The target is an archease domain-containing protein from bacteria, possibly a single domain of it: MLKYKFLSHPADLKMRVWGKNQKELFINASRGMMAFLYSNCSKAGPLLKKPAKINLKAADIKALTVDWLSELLYLSDAKNICFDRFNFKKITAREIQAEVFGCPAKAQRDIKAVTYHGLEIKQTKTGWQAVILFDI

The starting binder is a 120-residue nanobody (VHH): QVQLQESGGGLVQPGGSLRLSCAASGSDFTIRYMGWYRQDPGKGRELVALITSNGKTNYAGSVKGRFTISRDNAKNTVYLEMSSLKPEDTAVYYCNARVLLPSGISQSFWGQGTQVTVSS

Computed backbone of the complex, before any changes:
Amino acid sequence: MLKYKFLSHPADLKMRVWGKNQKELFINASRGMMAFLYSNCSKAGPLLKKPAKINLKAADIKALTVDWLSELLYLSDAKNICFDRFNFKKITAREIQAEVFGCPAKAQRDIKAVTYHGLEIKQTKTGWQAVILFDI
Amino acid sequence: QVQLQESGGGLVQPGGSLRLSCAASGSDFTIRYMGWYRQDPGKGRELVALITSNGKTNYAGSVKGRFTISRDNAKNTVYLEMSSLKPEDTAVYYCNARVLLPSGISQSFWGQGTQVTVSS
Repeated sequence: MLKYKFLSHPADLKMRVWGKNQKELFINASRGMMAFLYSNCSKAGPLLKKPAKINLKAADIKALTVDWLSELLYLSDAKNICFDRFNFKKITAREIQAEVFGCPAKAQRDIKAVTYHGLEIKQTKTGWQAVILFDI
Repeated sequence: QVQLQESGGGLVQPGGSLRLSCAASGSDFTIRYMGWYRQDPGKGRELVALITSNGKTNYAGSVKGRFTISRDNAKNTVYLEMSSLKPEDTAVYYCNARVLLPSGISQSFWGQGTQVTVSS
């Protein structure tokens, strides 16, 4: 099963994401975003011992998705870390409590923002699917 | 809790200028960044400009060179100076702030929106 795929877009970065459930959808979206930012995230070596903590509340799942990816983007930029492991203590349609782990890395590309433009998140018979646009 | 108060929207002719303001108020919070998004009816919110707590700015390509974001840290207020306005800039403009609450929760807050209309 394909986890994410970058789609054609004239100016920005568009990504389709799949997951068996909401947690896998969010993990796969996070890894897709990190793969664009960092060339060698999964090959950078062992994960740092200390996680970053992410605690979020949002009004609905679209807002939660944008807030989650935006928080990862912010932390990744601030700490120079490519995140690769995601430990969700809580994940609902409106709340996340998580610890995220990654490796030191130097970003090769930039994302200015995670956007609401064309944002789709839905359950399907086989799982979950999303389309996300990043401003680059 | 955090409240965002927007002002400065309105009707302006093409080529004109407006200045939007957004003040964040409430008890005990730390602002990580503030900014402006805009939205046409039936579409998702589009980034216009962001400014971080240390002054780093990001602009959408469609507004770069025409819009300037700035902040007053003492007042927890962000400003958007809009010049050379075009009909395409017509939208509801929303202030956004991402804050760290005393509870350790990082959370986004949004204003109610202010209408900007550019037409003759």

The site on the target has a helical part, where acidic Asp67, Glu71 and Asp77 are mixed with Ser70, Tyr74 and Leu75. Strands contribute Asn55, Leu56, Lys57, Lys112, Ala113, Val114 and Asp135, and loops add Asp110, Thr115, Tyr116 and His117. Residues are numbered sequentially along each chain, without an antibody numbering scheme. All structures and binding effects described here are computed, not measured.

## Candidate 1: Ile105Ser

The binder bearing Ile105Ser is predicted to underperform the starting design. The change trades a hydrophobic CDR3 side chain for a small polar one. Neither version can be placed reliably on the target, so contacts cannot explain the difference, and Ile105 stays.

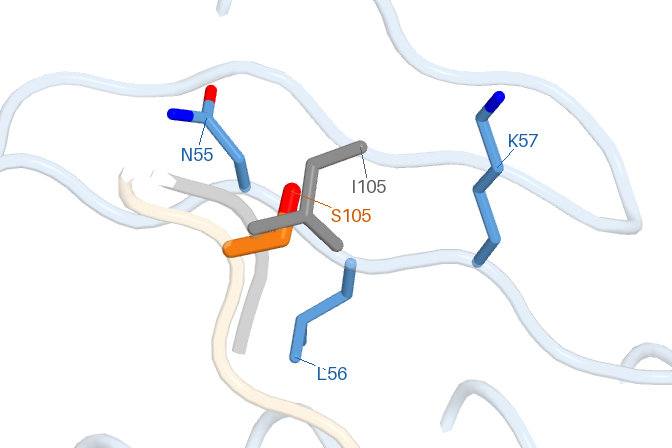
Ile105Ser, with the old side chain in gray, the new one in orange, and target Asn55, Leu56 and Lys57 in blue. These views use one predicted model apiece and draw its polar contacts as dashes; the text goes by what most predictions agree on, which may be fewer bonds.

## Candidate 2: Arg98Phe

Taken on its own, Arg98Phe appears to favor binding in the model. With arginine at this CDR3 position the binder has no dependable placement, whereas phenylalanine rests against target Leu56, Asp67 and Glu71. Despite its two acids, this patch seems to suit a ring that can cover the leucine and the acids' carbon atoms. The change is carried forward.

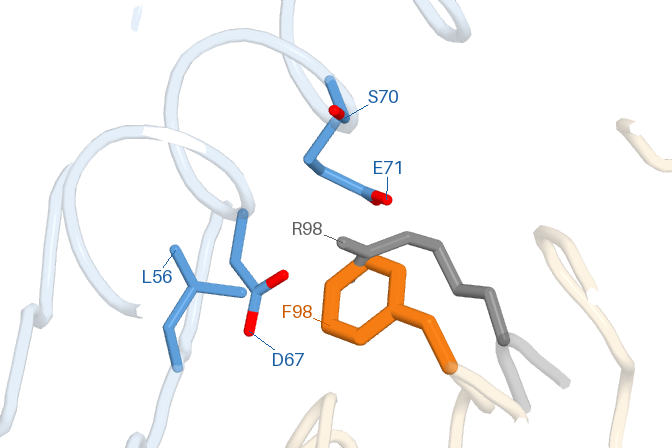
Arg98Phe with target Leu56, Asp67, Ser70 and Glu71.

## Candidate 3: Phe98Asp

Variant Phe98Asp is predicted to be a severely compromised binder beside the best design so far. The ring that lay against target Leu56, Asp67 and Glu71 is gone, and no clear binding mode remains. Aspartate probably both covers too little surface and repels the two acids, so Phe98 stays.

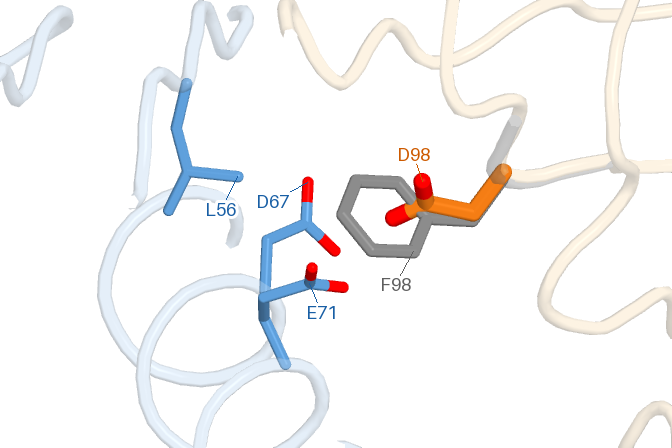
Phe98Asp laid onto the earlier design's pose, with target Leu56, Asp67 and Glu71.

## Candidate 4: Ser106Thr

What is modeled here is Ser106Thr, and it appears to enhance binding. Serine at this CDR3 position makes a backbone-to-backbone hydrogen bond with target Asn55. Threonine keeps it and also touches target Leu56 and Glu71. Its extra methyl group may fill space, and its branching may favor a strand-like backbone. The change is kept, although binder Lys64 now sits near the like charge of target Lys112.

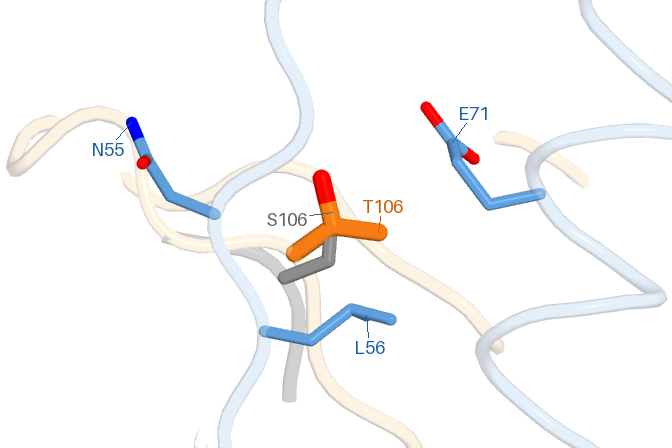
Ser106Thr with target Asn55, Leu56 and Glu71.

## Candidate 5: Asn58His

Predicted binding with Asn58His holds at about the same level. In CDR2, asparagine leans on target Lys112 and hydrogen-bonds to its backbone. Histidine touches both Lys112 and target Asp135 and bonds to the latter instead, while binder Lys64 is no longer close to Lys112. One hydrogen bond for another looks like an even trade, and the change is not adopted here.

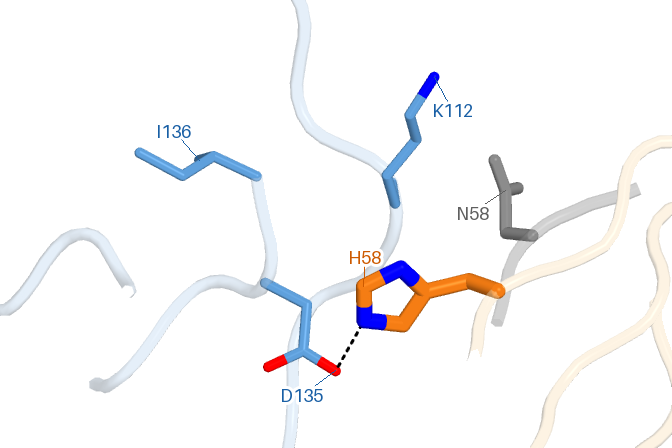
Asn58His with target Lys112, Asp135 and Ile136.

## Candidate 6: Phe98Asp

With Phe98Asp, now in the design carrying Thr106, computed binding weakens sharply. The packing against target Leu56, Asp67 and Glu71 again disappears, along with any reliable placement. Threonine evidently cannot make up for this change, and Phe98 stays.

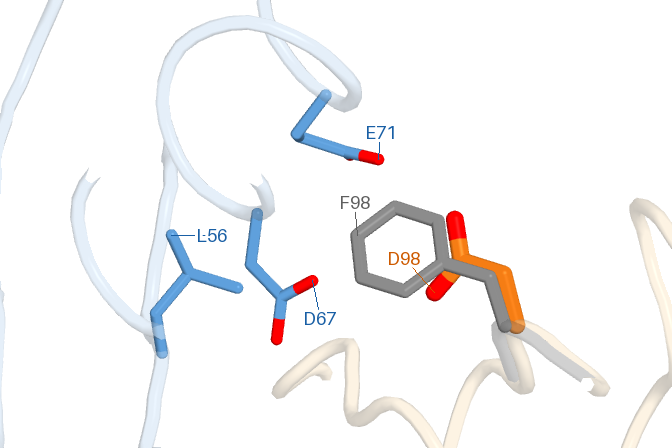
Phe98Asp overlaid on the earlier design's pose, with target Leu56, Asp67 and Glu71.

## Candidate 7: Asn58Gln and Thr106Tyr

The binder bearing Asn58Gln and Thr106Tyr is predicted to fall far short of the best design so far. Beforehand, Asn58 bonds to the backbone of target Lys112 and Thr106 sits against target Asn55, Leu56 and Glu71; afterward, the binder's position is uncertain. Glutamine may be too long or tyrosine too bulky, but the effects cannot be separated. Both are dropped.

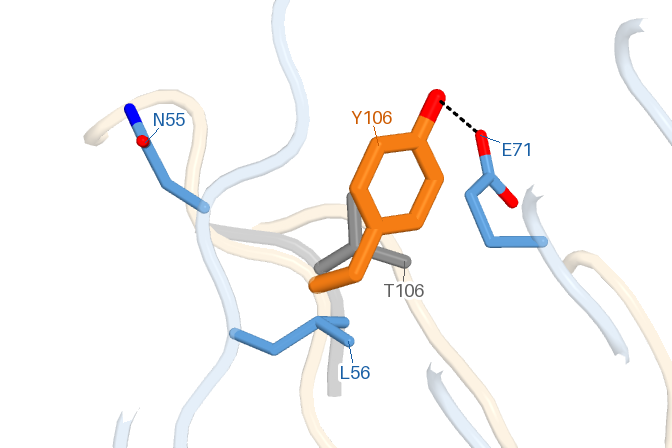
Thr106Tyr with target Asn55, Leu56 and Glu71.

## Candidate 8: Tyr59Asp

Taken on its own, Tyr59Asp appears binding-neutral in the model. This CDR2 tyrosine only grazes target Asp135, and aspartate makes no lasting contact, which suggests a peripheral position. Elsewhere, binder Thr106 gains a hydrogen bond to the backbone of target Asn55 but loses touch with Leu56, and binder Lys64 parts from target Lys112. Tyr59 stays.

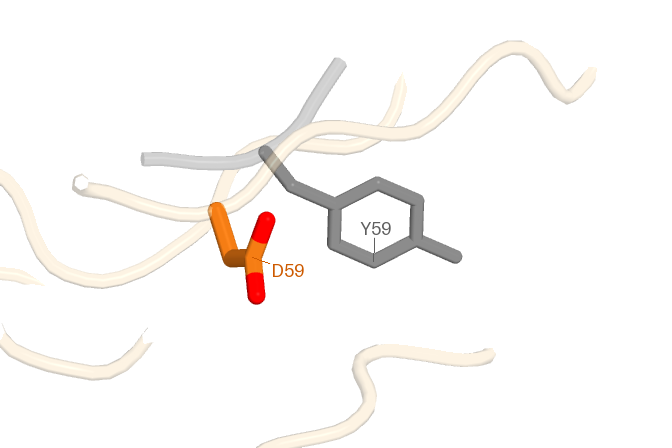
Tyr59Asp, with no target residue close enough to be drawn.

## Candidate 9: Arg32Glu and Thr106Ile

The variant with Arg32Glu and Thr106Ile is modeled as a much poorer binder. Arg32, in CDR1, forms a salt bridge with target Glu71 and lies against Tyr74; the variant has no well-defined complex. Glutamate would put like charges together, while isoleucine replaces the hydroxyl of Thr106 with more hydrocarbon. Either could contribute, and neither is kept.

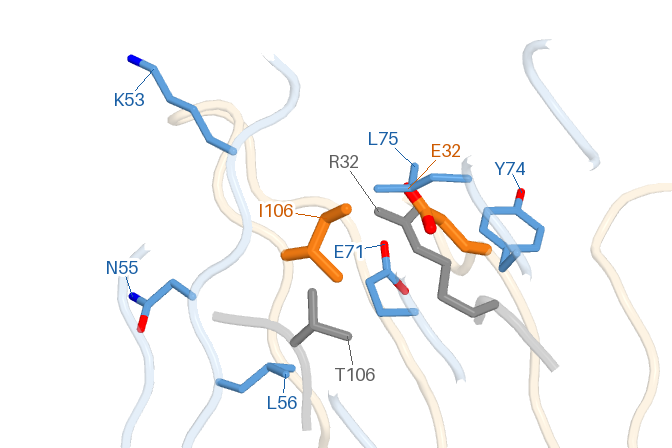
Arg32Glu and Thr106Ile with target Asn55, Leu56, Glu71, Tyr74 and their neighbors.

## Candidate 10: Arg32Met

Here Arg32Met is modeled alone, and it appears to impair binding greatly. Methionine is long and flexible enough that it might still reach target Tyr74, but it cannot form the salt bridge with Glu71, and the binder finds no reliable placement. This suggests that the positive charge matters. Arg32 stays.

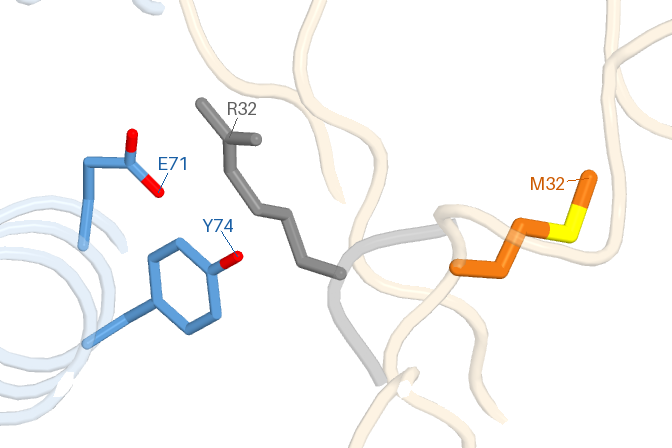
Arg32Met laid onto the earlier design's pose, with target Glu71 and Tyr74.

## Candidate 11: Arg32Asn and Thr106Tyr

Predicted binding with Arg32Asn and Thr106Tyr worsens by a wide margin, and no clear binding mode survives. Short, neutral asparagine cannot replace the salt bridge to target Glu71, and tyrosine may crowd the space by target Leu56. The loss fits the earlier results at both positions without singling out either. Both changes are discarded.

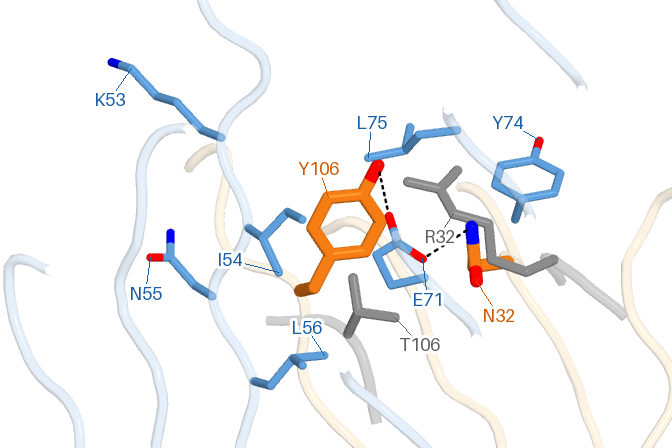
Arg32Asn and Thr106Tyr with target Asn55, Leu56, Glu71, Tyr74 and their neighbors.

## Candidate 12: Ser108Tyr

With Ser108Tyr, binding is expected to weaken greatly. This CDR3 serine hydrogen-bonds to target Asp67, whereas the tyrosine variant cannot be placed with confidence. Tyrosine also has a hydroxyl, but carries it at the far end of a ring, probably too far out to make the same bond. Ser108 stays.

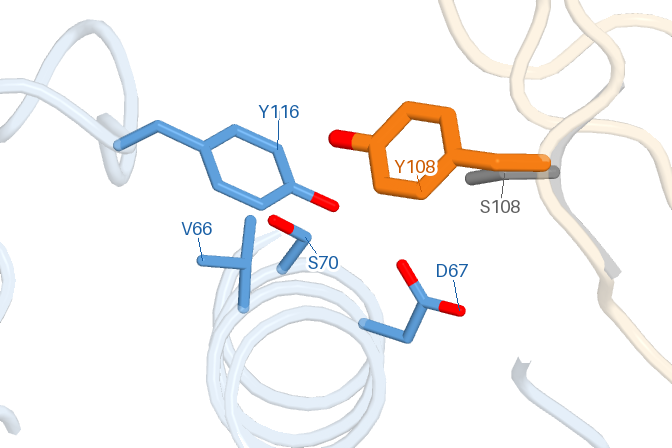
Ser108Tyr with target Val66, Asp67, Ser70 and Tyr116.

## Candidate 13: Tyr33Phe and Asn58His

The binder bearing Tyr33Phe and Asn58His is predicted to far outperform the best design so far. In CDR1, phenylalanine rests on target Ser70 just as tyrosine does. His58 again exchanges the bond to the backbone of target Lys112 for one to Asp135, and touches both residues.

Elsewhere, binder Gln107 now meets target Lys57, and Thr106 gains a hydrogen bond to the backbone of target Asn55 while losing contact with Leu56. The salt bridge from binder Lys56 to target Asp110 goes, as does the close approach of binder Lys64 to target Lys112.

Since Asn58His alone is about neutral, the gain seems to require losing the tyrosine hydroxyl, either by itself or together with the histidine. The contacts do not clearly show why. Both changes are carried forward.

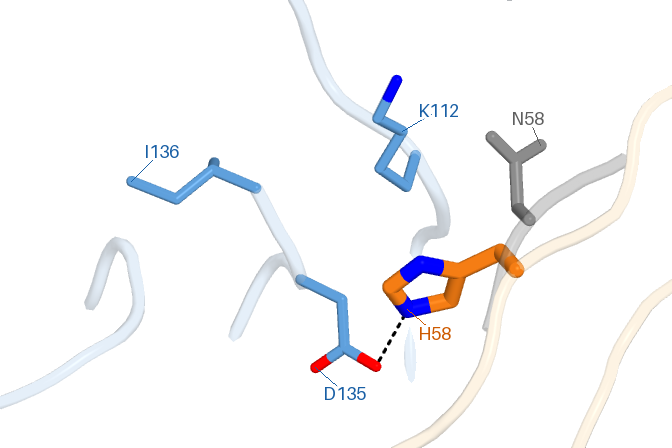
Asn58His with target Lys112, Asp135 and Ile136.

## Candidate 14: Thr106Ser and Ser108Ile

Taken together, Thr106Ser and Ser108Ile appear to strongly disfavor binding in the model. In the best design so far, Thr106 pairs with the backbone of target Asn55 and Lys57 and touches Glu71, while Ser108 bonds to target Asp67. The variant lacks both the methyl at 106 and the hydroxyl at 108, and its placement is uncertain. Either loss may matter, and neither change is kept.

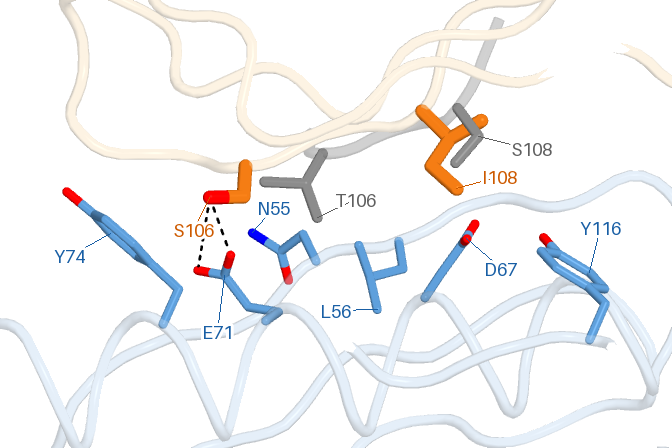
Thr106Ser and Ser108Ile with target Asn55, Leu56, Asp67, Glu71, Tyr74 and Tyr116.

## Candidate 15: Thr106Arg and Ser108Arg

The variant with Thr106Arg and Ser108Arg is computed to be a far weaker binder. The nanobody shifts on the target: Arg106 loses the backbone pairing and has no lasting contact, and Arg108 lies on target Tyr74 instead of bonding to Asp67. Binder His58 loses its bond to target Asp135, and Phe98 and Ile105 lose their contacts with target Ser70 and Leu56, respectively. Two arginines might complement the acidic helix in charge, but together they seem too large to fit. Both are dropped.

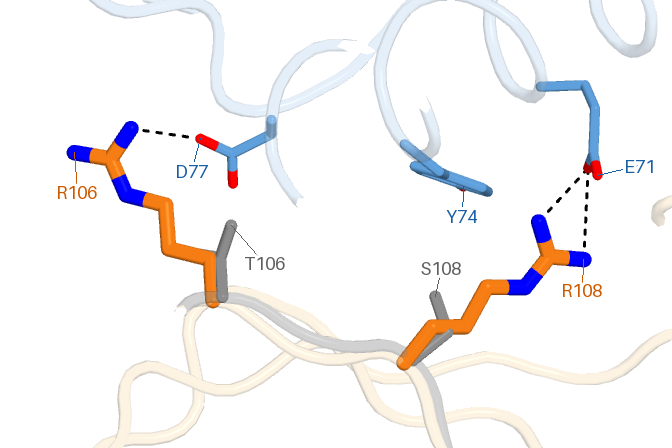
Thr106Arg and Ser108Arg, with the old binder laid onto the new pose, beside target Glu71, Tyr74 and Asp77.

## Candidate 16: Ser53Asp

The change modeled in this case is Ser53Asp, and it appears to enhance binding. Serine at this CDR2 position has no consistent contact with the target. Aspartate reaches target Tyr74, touching it and forming a hydrogen bond. A carboxylate is a good acceptor for a tyrosine hydroxyl, which plausibly explains the gain. The change is kept.

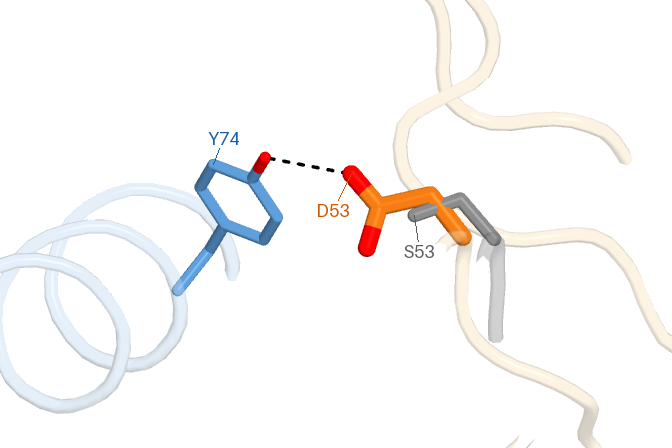
Ser53Asp with target Tyr74.

## Candidate 17: Asp28Ile

Predicted binding with Asp28Ile improves. Neither side chain at this CDR1 position stays in contact with the target, but binder Arg32 now also lies against its salt-bridge partner, target Glu71. The effect is presumably indirect, through the shape of the loop or the removal of a negative charge from a binder facing an acidic helix. The change is kept.

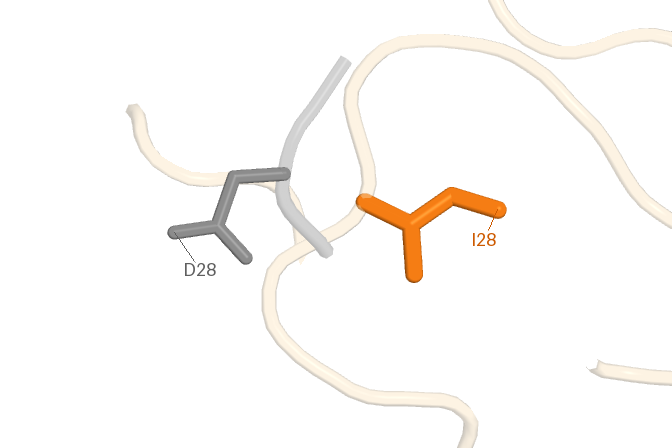
Asp28Ile, with no target residue near enough to be shown.

## The resulting design

The best design overall is candidate 17: QVQLQESGGGLVQPGGSLRLSCAASGSIFTIRFMGWYRQDPGKGRELVALITDNGKTHYAGSVKGRFTISRDNAKNTVYLEMSSLKPEDTAVYYCNAFVLLPSGITQSFWGQGTQVTVSS

It carries Asp28Ile, Tyr33Phe, Ser53Asp, Asn58His, Arg98Phe and Ser106Thr. It is predicted to bind far better than the starting design, and its interface is modeled with confidence.

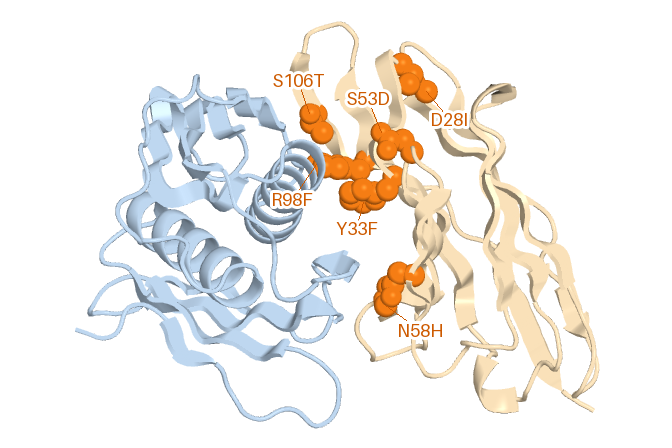
The whole final complex, with the target in pale blue, the binder in pale orange, and side chains that differ from the start as orange spheres.

## What this target wants from a binder

The predictions favor a CDR3 that fits closely against both the target's Asn55 to Lys57 strand and its acidic helix. That means an aromatic ring at binder position 98, over target Leu56, Asp67, Ser70 and Glu71; a compact threonine at 106, pairing backbone to backbone with the strand; and a small hydroxyl side chain at 108 for target Asp67. Binder Ile105 and Gln107 add packing along the strand.

Around this core, they favor arginine at binder position 32 for target Glu71 and Tyr74, and a hydrogen-bond acceptor at 53 for the same tyrosine. Phenylalanine at 33 and histidine at 58 do well as a pair, the first on target Ser70 and the second on Lys112 and Asp135. Isoleucine is preferred to aspartate at binder position 28, even without direct contact. Binder framework residues Tyr37 and Trp110 rest on target Tyr116, though no candidate tests them.

The predictions disfavor a charged residue at binder position 98, loss of the positive charge at 32, and bulky side chains at 108. Bulk at 106 also looks risky, although it appears only alongside other changes. Positive charge near the acidic helix seems to help only where the side chain also fits.